# A nanobody against NirD

The target was NirD, the small subunit of a bacterial nitrite reductase.

Target sequence: MNAVVSESNDWLEIGKIEDIPKLGSRVVKRAEGDIAIFRNSDNEVFALLNRCPHKGGPLSEGIVYGKTVTCPMHNWCLGLNNGEAVAPDEGCTPTYPIKIEGEKVFLSLQQQNDCEAETE

Starting nanobody, numbered sequentially along the chain: EVQLVESGGGLVQAGGSLRLFCAASGFTVSDYYMAWLRQAPGKRREWVALILIDGRTYYADSVKDRFTISRDNAKNTVSLQMNSLKPEDTAIYFCARLSQDERPLWGQGTQVTVSS

Backbone model:
């Protein structure tokens, strides 16, 4: 059986692309940690844990541009495709796969990047 | 010395117009995403307008068709033409330089007050 991991058990329909503000985000609430779903000017969609590694501020309140989102509290910003802070800052947040089929947006809860939450 | 300085704010009656300017030094505005944001008292900053490196422009729904972002490469400035102003547009307006590889750069802001 060649199950496409992205097809059935790993993919959650979370709505339509137009539900995500352009240059903004919407939040998927979860007990394990909220996930922010971002949409940029080219209609690319990204999913990150809704927590800036700096001081935990919600990335969903940040400004989205290109493949980058700002931290709402400070001058940090993170890459949307890798979850990593832009130099000179150091840190990361988990990213999650997104699949678009037509106008529908699907989220996988299987973490995409190698970021581990810091205990600090 | 990389810096952004906003100017052109002031008091204007509803229905009026203002033009804001953002003077950049230490870098070339056309090499970056440039944006205008605003912050009303007690509210979070919200983006208003964005101009991409390739010149495409985008606007928040609340200002679309009333505001125009542009840049003047000869003067190394970005401007925001604000027409049909409403009291809800009252805020401190900030110019921002945004980059994929560097921290955002913000100006100190310029106050716009729209009286009814």
């Amino acid at each position: 059986m060649n199950a496409v991991v992205s097809e059935s058990n790993d993919w959650l329909e979370i709505g339509k692309i137009e539900d995500i503000p352009k240059l903004g985000s919407r939040v998927v609430k979860r007990a394990e940690g909220d996930i922010a779903i971002f949409r940029n000017s080219d209609n690319e969609v990204f999913a990150l844990l809704n927590r800036c590694p700096h001081k935990g501020g919600p990335l969903s309140e940040g400004i989205v541009y290109g493949k980058t989102v700002t931290c709402p509290m400070h001058n940090w910003c993170l890459g949307l495709n890798n979850g990593e802070a832009v130099a000179p800052d150091e840190g990361c947040t988990p990213t999650y796969p997104i699949k678009i089929e037509g106008e529908k947006v699907f989220l996988s809860l299987q973490q995409q990047n190698d970021c581990e939450a810091e205990t600090e | 010395e990389v810096q952004l300085v906003e100017s052109g704010g002031g008091l204007v009656q509803a229905g009026g117009s203002l033009r804001l300017f953002c003077a950049a030094s230490g870098f070339t505005v056309s090499d970056y995403y440039m944006a205008w944001l605003r912050q009303a008292p007690g509210k979070r900053r919200e983006w208003v307008a964005l101009i991409l490196i390739d010149g495409r422009t985008y606007y928040a729904d609340s200002v679309k068709d009333r505001f125009t972002i542009s840049r003047d490469n000869a003067k190394n400035t970005v401007s925001l033409q604000m027409n049909s102003l409403k009291p809800e547009d009252t805020a401190i307006y900030f110019c921002a330089r945004l980059s994929q590889d560097e921290r955002p750069l913000w100006g100190q802001g310029t106050q716009v007050t729209v009286s009814s």

Every structure and every effect on binding here was computed, not measured.

## CDR3 and the target's Y65–T68 stretch

We began with Y33I/Q100M. In CDR1, Y33 lay against the target's Y65, while Q100 in CDR3 hydrogen-bonded to target T68 and the backbone of Y65 and K67. The pair was predicted to reduce affinity, and we kept the starting design. No reliable pose emerged, perhaps because an aromatic ring and a polar amide were lost together.

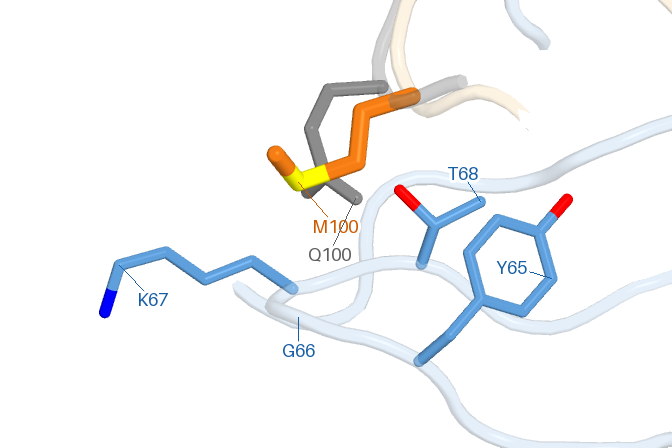
Q100M beside target Y65, G66, K67 and T68, with the old side chain gray, the new one orange and the target blue. Each close-up shows one of several predicted models, with close polar atoms joined by dashes; the text counts only contacts that most of the models share.

Q100E changed that same hydrogen-bonding glutamine alone. As a result, predicted affinity was gained, and this became the working design. Glutamate kept the bonds to target T68 and the K67 backbone and rested against Y65 and G66. Elsewhere, binder Y58 reached target K22, and binder P104 reached N75. A carboxylate, being a strong hydrogen-bond acceptor, may suit this loop better than an amide.

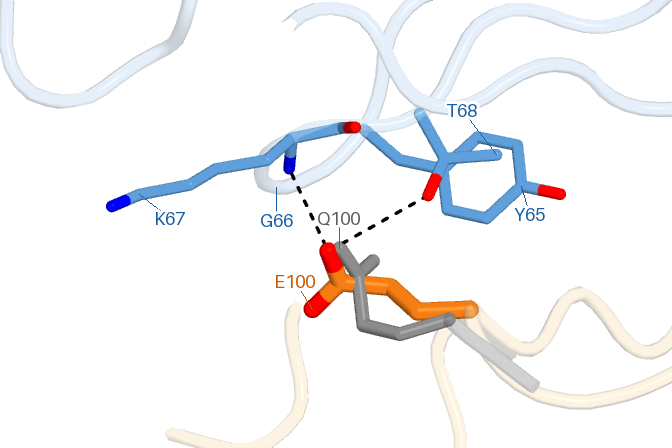
Q100E with target Y65 through T68.

## The D89 loop and the L23 patch

Next came D101F/R103K in CDR3. D101 only grazed target V86 and A87, while R103 touched P88 and formed a salt bridge with D89. For this binder, the pair was predicted to be roughly neutral, so it was not adopted. Phenylalanine stayed peripheral, and lysine preserved arginine's contacts while adding a hydrogen bond to the target's N75 backbone. Either positive side chain could apparently serve.

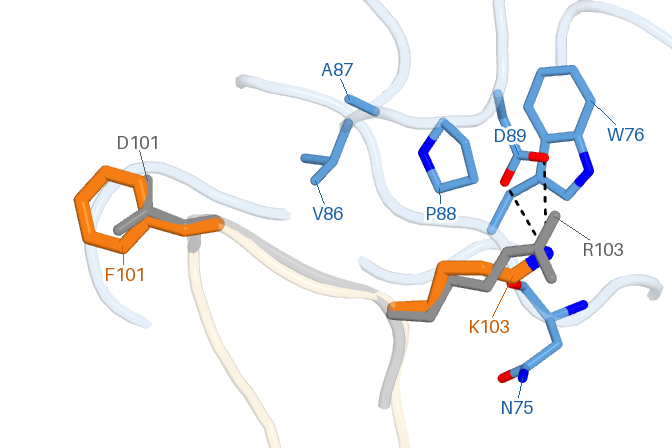
D101F/R103K with target N75, W76 and V86 through D89.

Y58F/D101T paired another swap at that peripheral aspartate with one in CDR2, where Y58 sat against target K22, L23 and S41. If these swaps were made, the model suggested, binding would improve, and both entered the working design. The contacts were unchanged, so they explain neither the gain nor which swap supplied it.

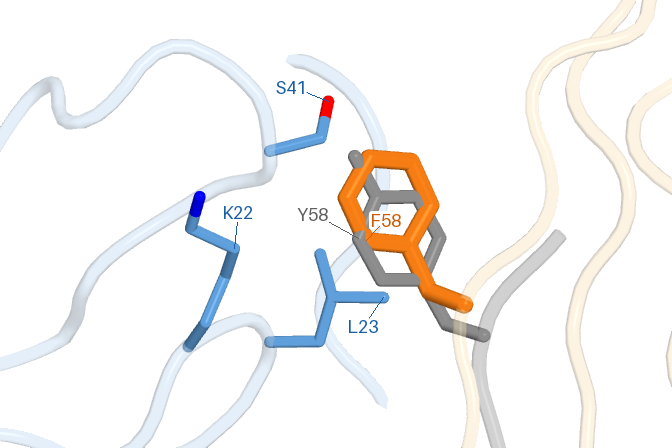
Y58F with target K22, L23 and S41.

## CDR3 and its neighbors

L98V shortened the CDR3 leucine that leaned on target Y65. It was predicted to reduce affinity sharply and was dropped. The complex could no longer be modelled with confidence, possibly because valine is shorter and branches right beside the backbone.

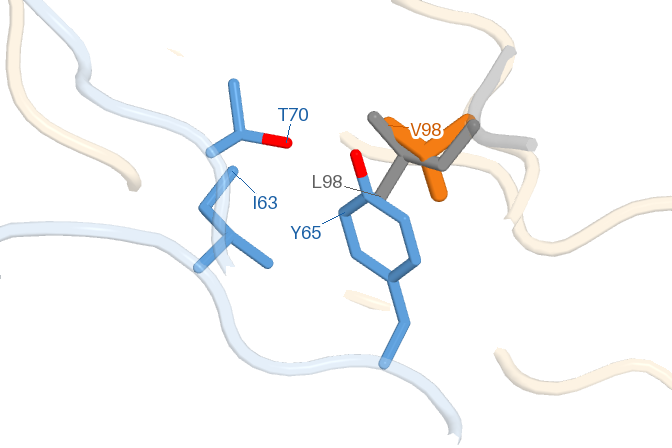
L98V with target I63, Y65 and T70.

In E100Q/T101I, the glutamate had been bonded to the target's K67 backbone and T68, and the threonine had skimmed V86 and A87. Much predicted affinity was lost as a result, and we set the variant aside. Glutamine retained the hydrogen bonds but no longer touched G66, while isoleucine remained marginal. Losing the charge plausibly contributed, though the swaps were not separated.

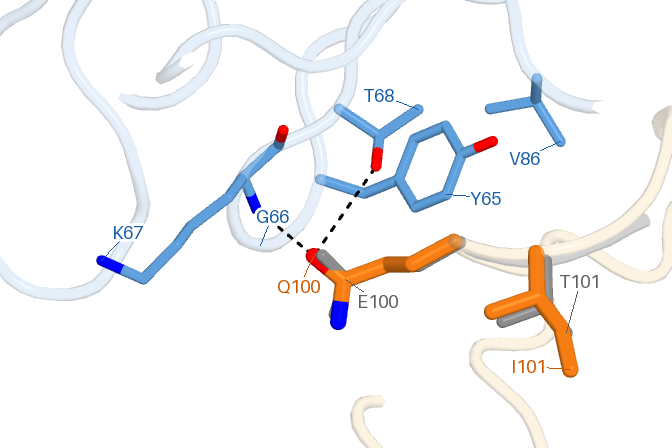
E100Q/T101I with target Y65 through T68 and V86.

L50K/P104H replaced a CDR2 leucine touching target L23 and a CDR3 proline touching N75 and C77. For this binder, the pair was predicted to hinder binding severely and was discarded. No dependable pose was found. A charge beside a hydrophobic residue could be costly, as could losing proline's rigidity.

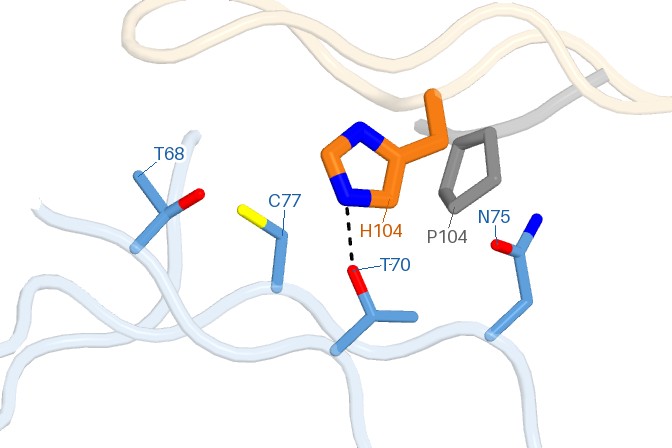
P104H with target T68, T70, N75 and C77.

F58K/S99Y altered the ring lying against target K22, L23 and S41, and a CDR3 serine whose backbone bonded to Y65. With these swaps, binding would be badly compromised according to the prediction, so we kept neither. The pose became uncertain. Lysine might be repelled by target K22, or tyrosine might crowd the serine's site.

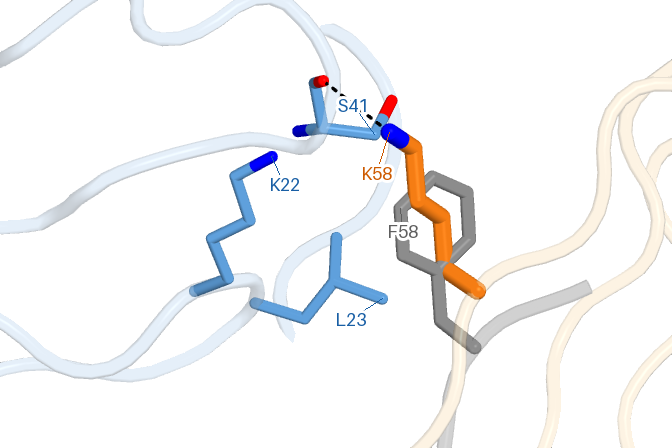
F58K with target K22, L23 and S41.

## Around the target's Y65

Y33L exchanged the CDR1 ring resting on target Y65 for an aliphatic side chain. The prediction marked it as strongly affinity-reducing, and tyrosine stayed. Leucine still reached Y65, and framework W106 gained contact with target N75, but binder E100 lost its hydrogen bond to T68. The ring may therefore help hold the neighboring contacts in place.

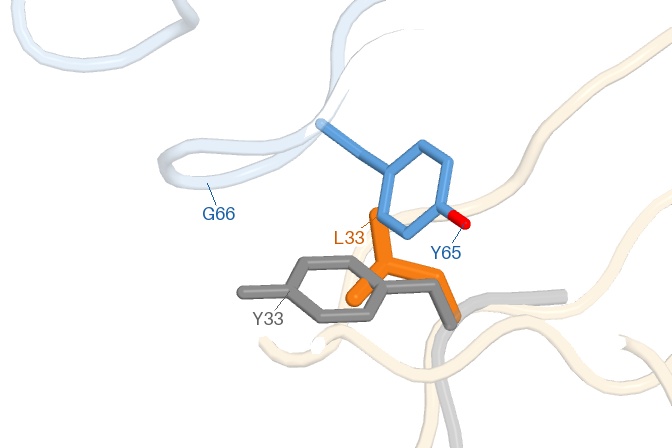
Y33L with target Y65 and G66.

L98N/S99R changed adjacent residues that met target Y65, through nonpolar contact and a backbone hydrogen bond respectively. Computed affinity fell steeply as a result, and the working design stood. No trustworthy pose remained. Asparagine may be too polar for this spot, and arginine too bulky.

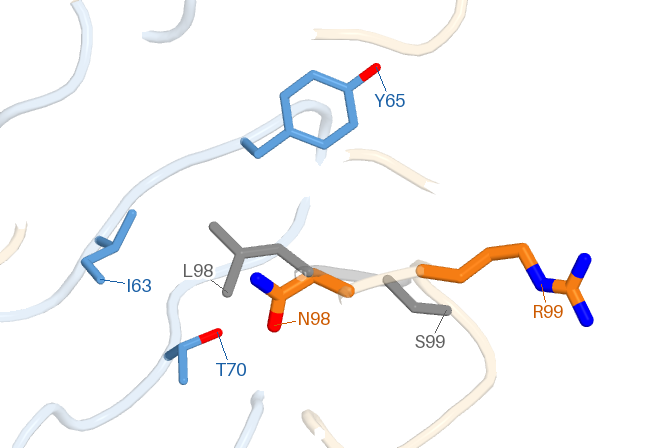
L98N/S99R with target I63, Y65 and T70.

L98I replaced the leucine against target Y65 with its isomer. For this binder, it was predicted to hinder binding greatly and was rejected. The model could not settle on a pose. Since size and hydrophobicity were preserved, shape probably mattered: isoleucine, like valine, branches at the beta carbon.

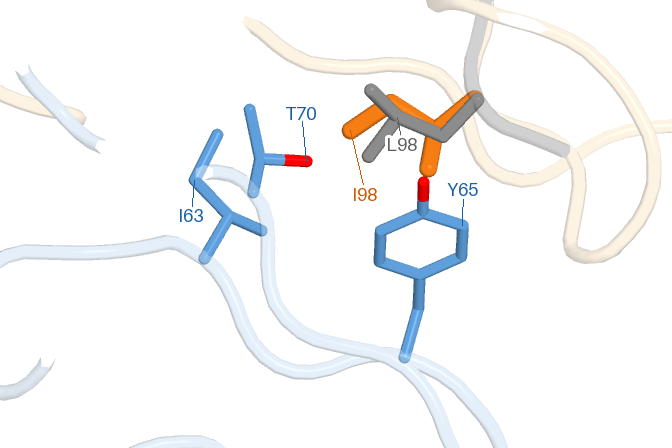
L98I with target I63, Y65 and T70.

L98I/P104T combined that swap beside target Y65 with a change to the proline against N75 and C77. Were both made, modelled binding would be heavily compromised, so neither was retained. The pose was again unreliable. L98I had done that alone, so we learned only that threonine did not rescue it.

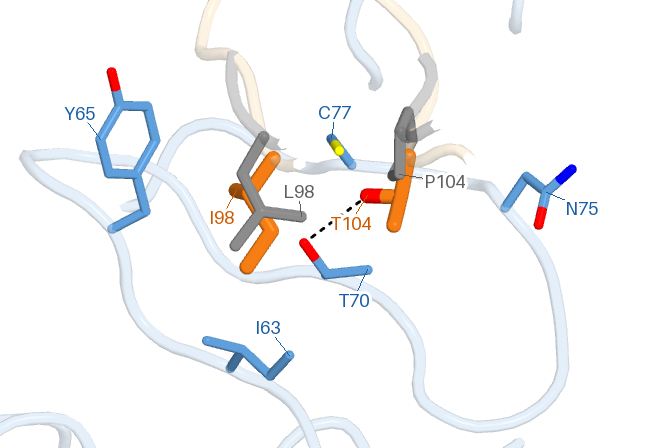
L98I/P104T with target I63, Y65, T70, N75 and C77.

L98T/S99I returned to the leucine and serine that both engaged target Y65. This variant was classed as strongly reducing predicted affinity and was left behind. It gave no convincing pose. Threonine is also beta-branched, which fits the pattern at position 98, although S99I may have contributed.

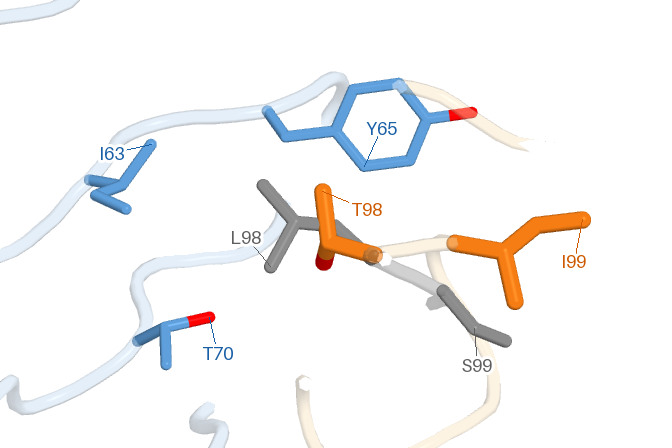
L98T/S99I with target I63, Y65 and T70.

## The L23 patch and the K67 loop

F58L/P104L put leucines in place of the ring against target K22, L23 and S41 and the proline against N75 and C77. The result was a large loss of predicted affinity, and we kept the originals. L58 reached only L23. L104 touched target N75 and bonded to it backbone to backbone, but lost C77, while binder W106 lost its hydrogen bond to N75. Either set of losses could be responsible.

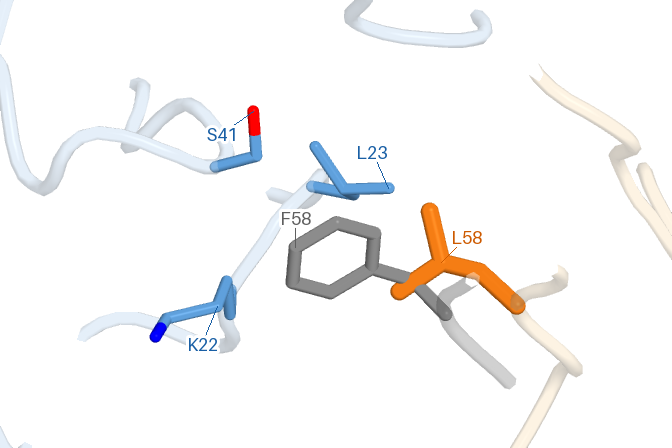
F58L with target K22, L23 and S41.

F58Y/E100Q restored the starting residues at the ring beside target L23 and the glutamate bonded to K67 and T68. For this binder, the reversal was predicted to hinder binding and was not kept. Both positions held the same contacts, so the cause may be subtler, such as charge or the cost of desolvating a hydroxyl.

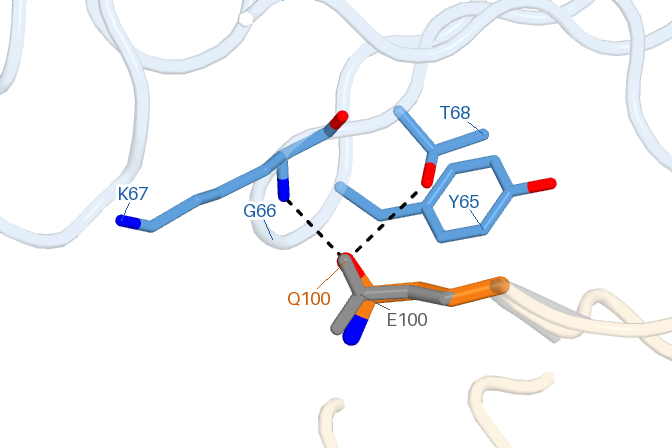
E100Q with target Y65 through T68.

S99D/E100Q moved the negative charge back one residue, changing the serine bonded to target Y65 and the glutamate bonded to K67 and T68. If this were done, binding would be expected to suffer greatly, so the working design stayed. D99 kept the backbone bond, and Q100 kept its bonds while trading close contact with Y65 for a bond to its backbone. The charge apparently could not simply be relocated.

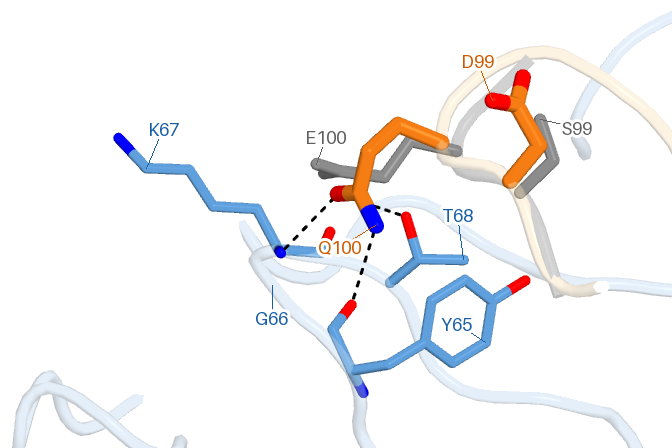
S99D/E100Q with target Y65 through T68.

## The CDR2 rim and the target's N75

L52D/I53P lay in CDR2, where L52 just brushed target S41 and I53 had no stable target contact. The pair was predicted to enhance affinity and joined the working design. Neither new residue touched the target consistently, so contacts do not explain the gain. Proline may have stiffened the loop, or aspartate may have suited an exposed position.

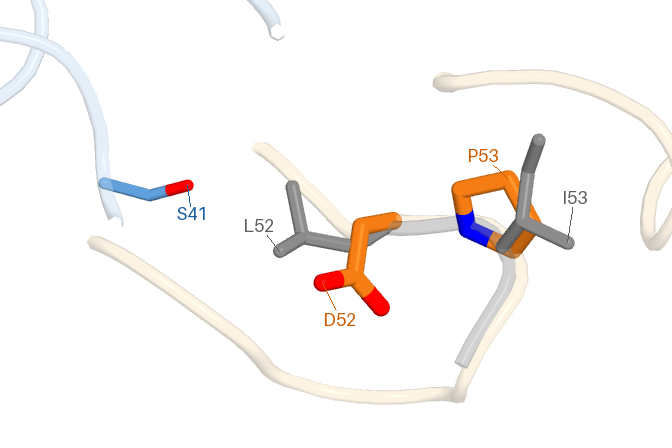
L52D/I53P with target S41.

S99W/P104W placed tryptophans at the serine bonded to target Y65 and the proline then touching N75. Predicted affinity dropped sharply as a result, and we did not adopt them. W99 kept its backbone bond, while W104 spread over target T70, N75 and C77 and bonded to the backbone of H74 and N75. Binder E100 and W106 still touched T68 and N75 respectively, but lost their hydrogen bonds to them. The added bulk probably displaced well-aligned polar groups.

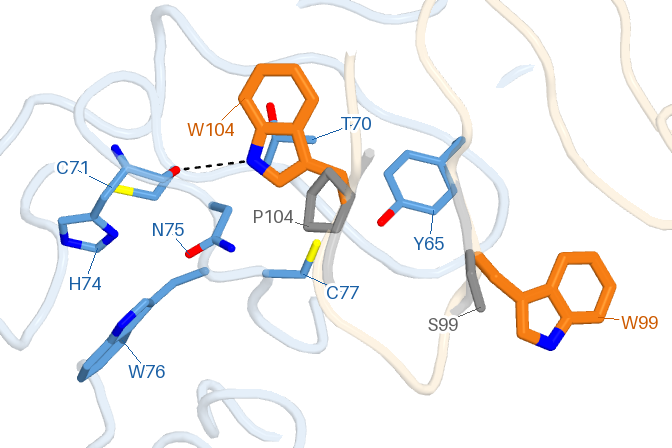
S99W/P104W with target Y65, T70, C71 and H74 through C77.

## What NirD asks of a binder

The best design carried L52D/I53P/Y58F/Q100E/D101T. It had a confidently modelled interface and was predicted to bind far better than the start.

Its sequence: EVQLVESGGGLVQAGGSLRLFCAASGFTVSDYYMAWLRQAPGKRREWVALIDPDGRTFYADSVKDRFTISRDNAKNTVSLQMNSLKPEDTAIYFCARLSETERPLWGQGTQVTVSS

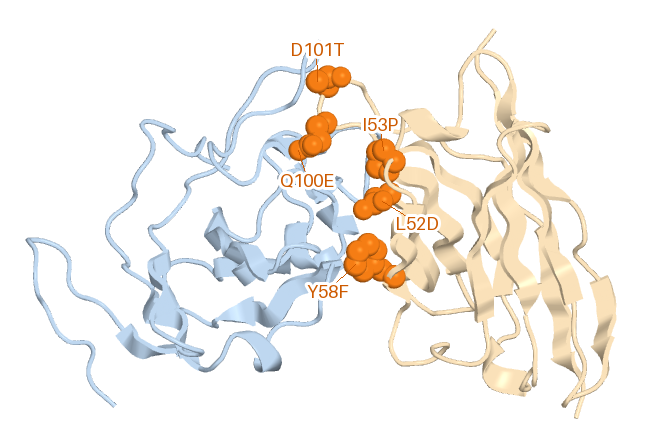
The whole final complex, with the target pale blue, the binder pale orange and the changed side chains as orange spheres.

The predictions favor enclosing target Y65 with an aromatic ring at binder position 33, leucine at 98 and a backbone hydrogen bond from a small serine at 99. They favor glutamate at 100, bonded to the target's K67 backbone and T68, and a positive side chain at 103 facing D89.

Around target L23, the favored design offered W47, L50 and an aromatic F58. Binder L37, W47 and L98 covered target I63, and binder P104 and W106 met N75. Salt bridges joined binder R44 to target E61 and binder R56 to D42. Of these residues, L37, R44, W47, R56 and W106 were never varied.

The predictions argue against beta-branching at 98 and aliphatic residues at 33. More tentatively, since those swaps came in pairs, they disfavor lysine beside target L23 and replacing S99 or P104. Peripheral positions 52, 53 and 101 left room for change, whereas extra contacts near target N75 brought no predicted benefit when existing hydrogen bonds were lost.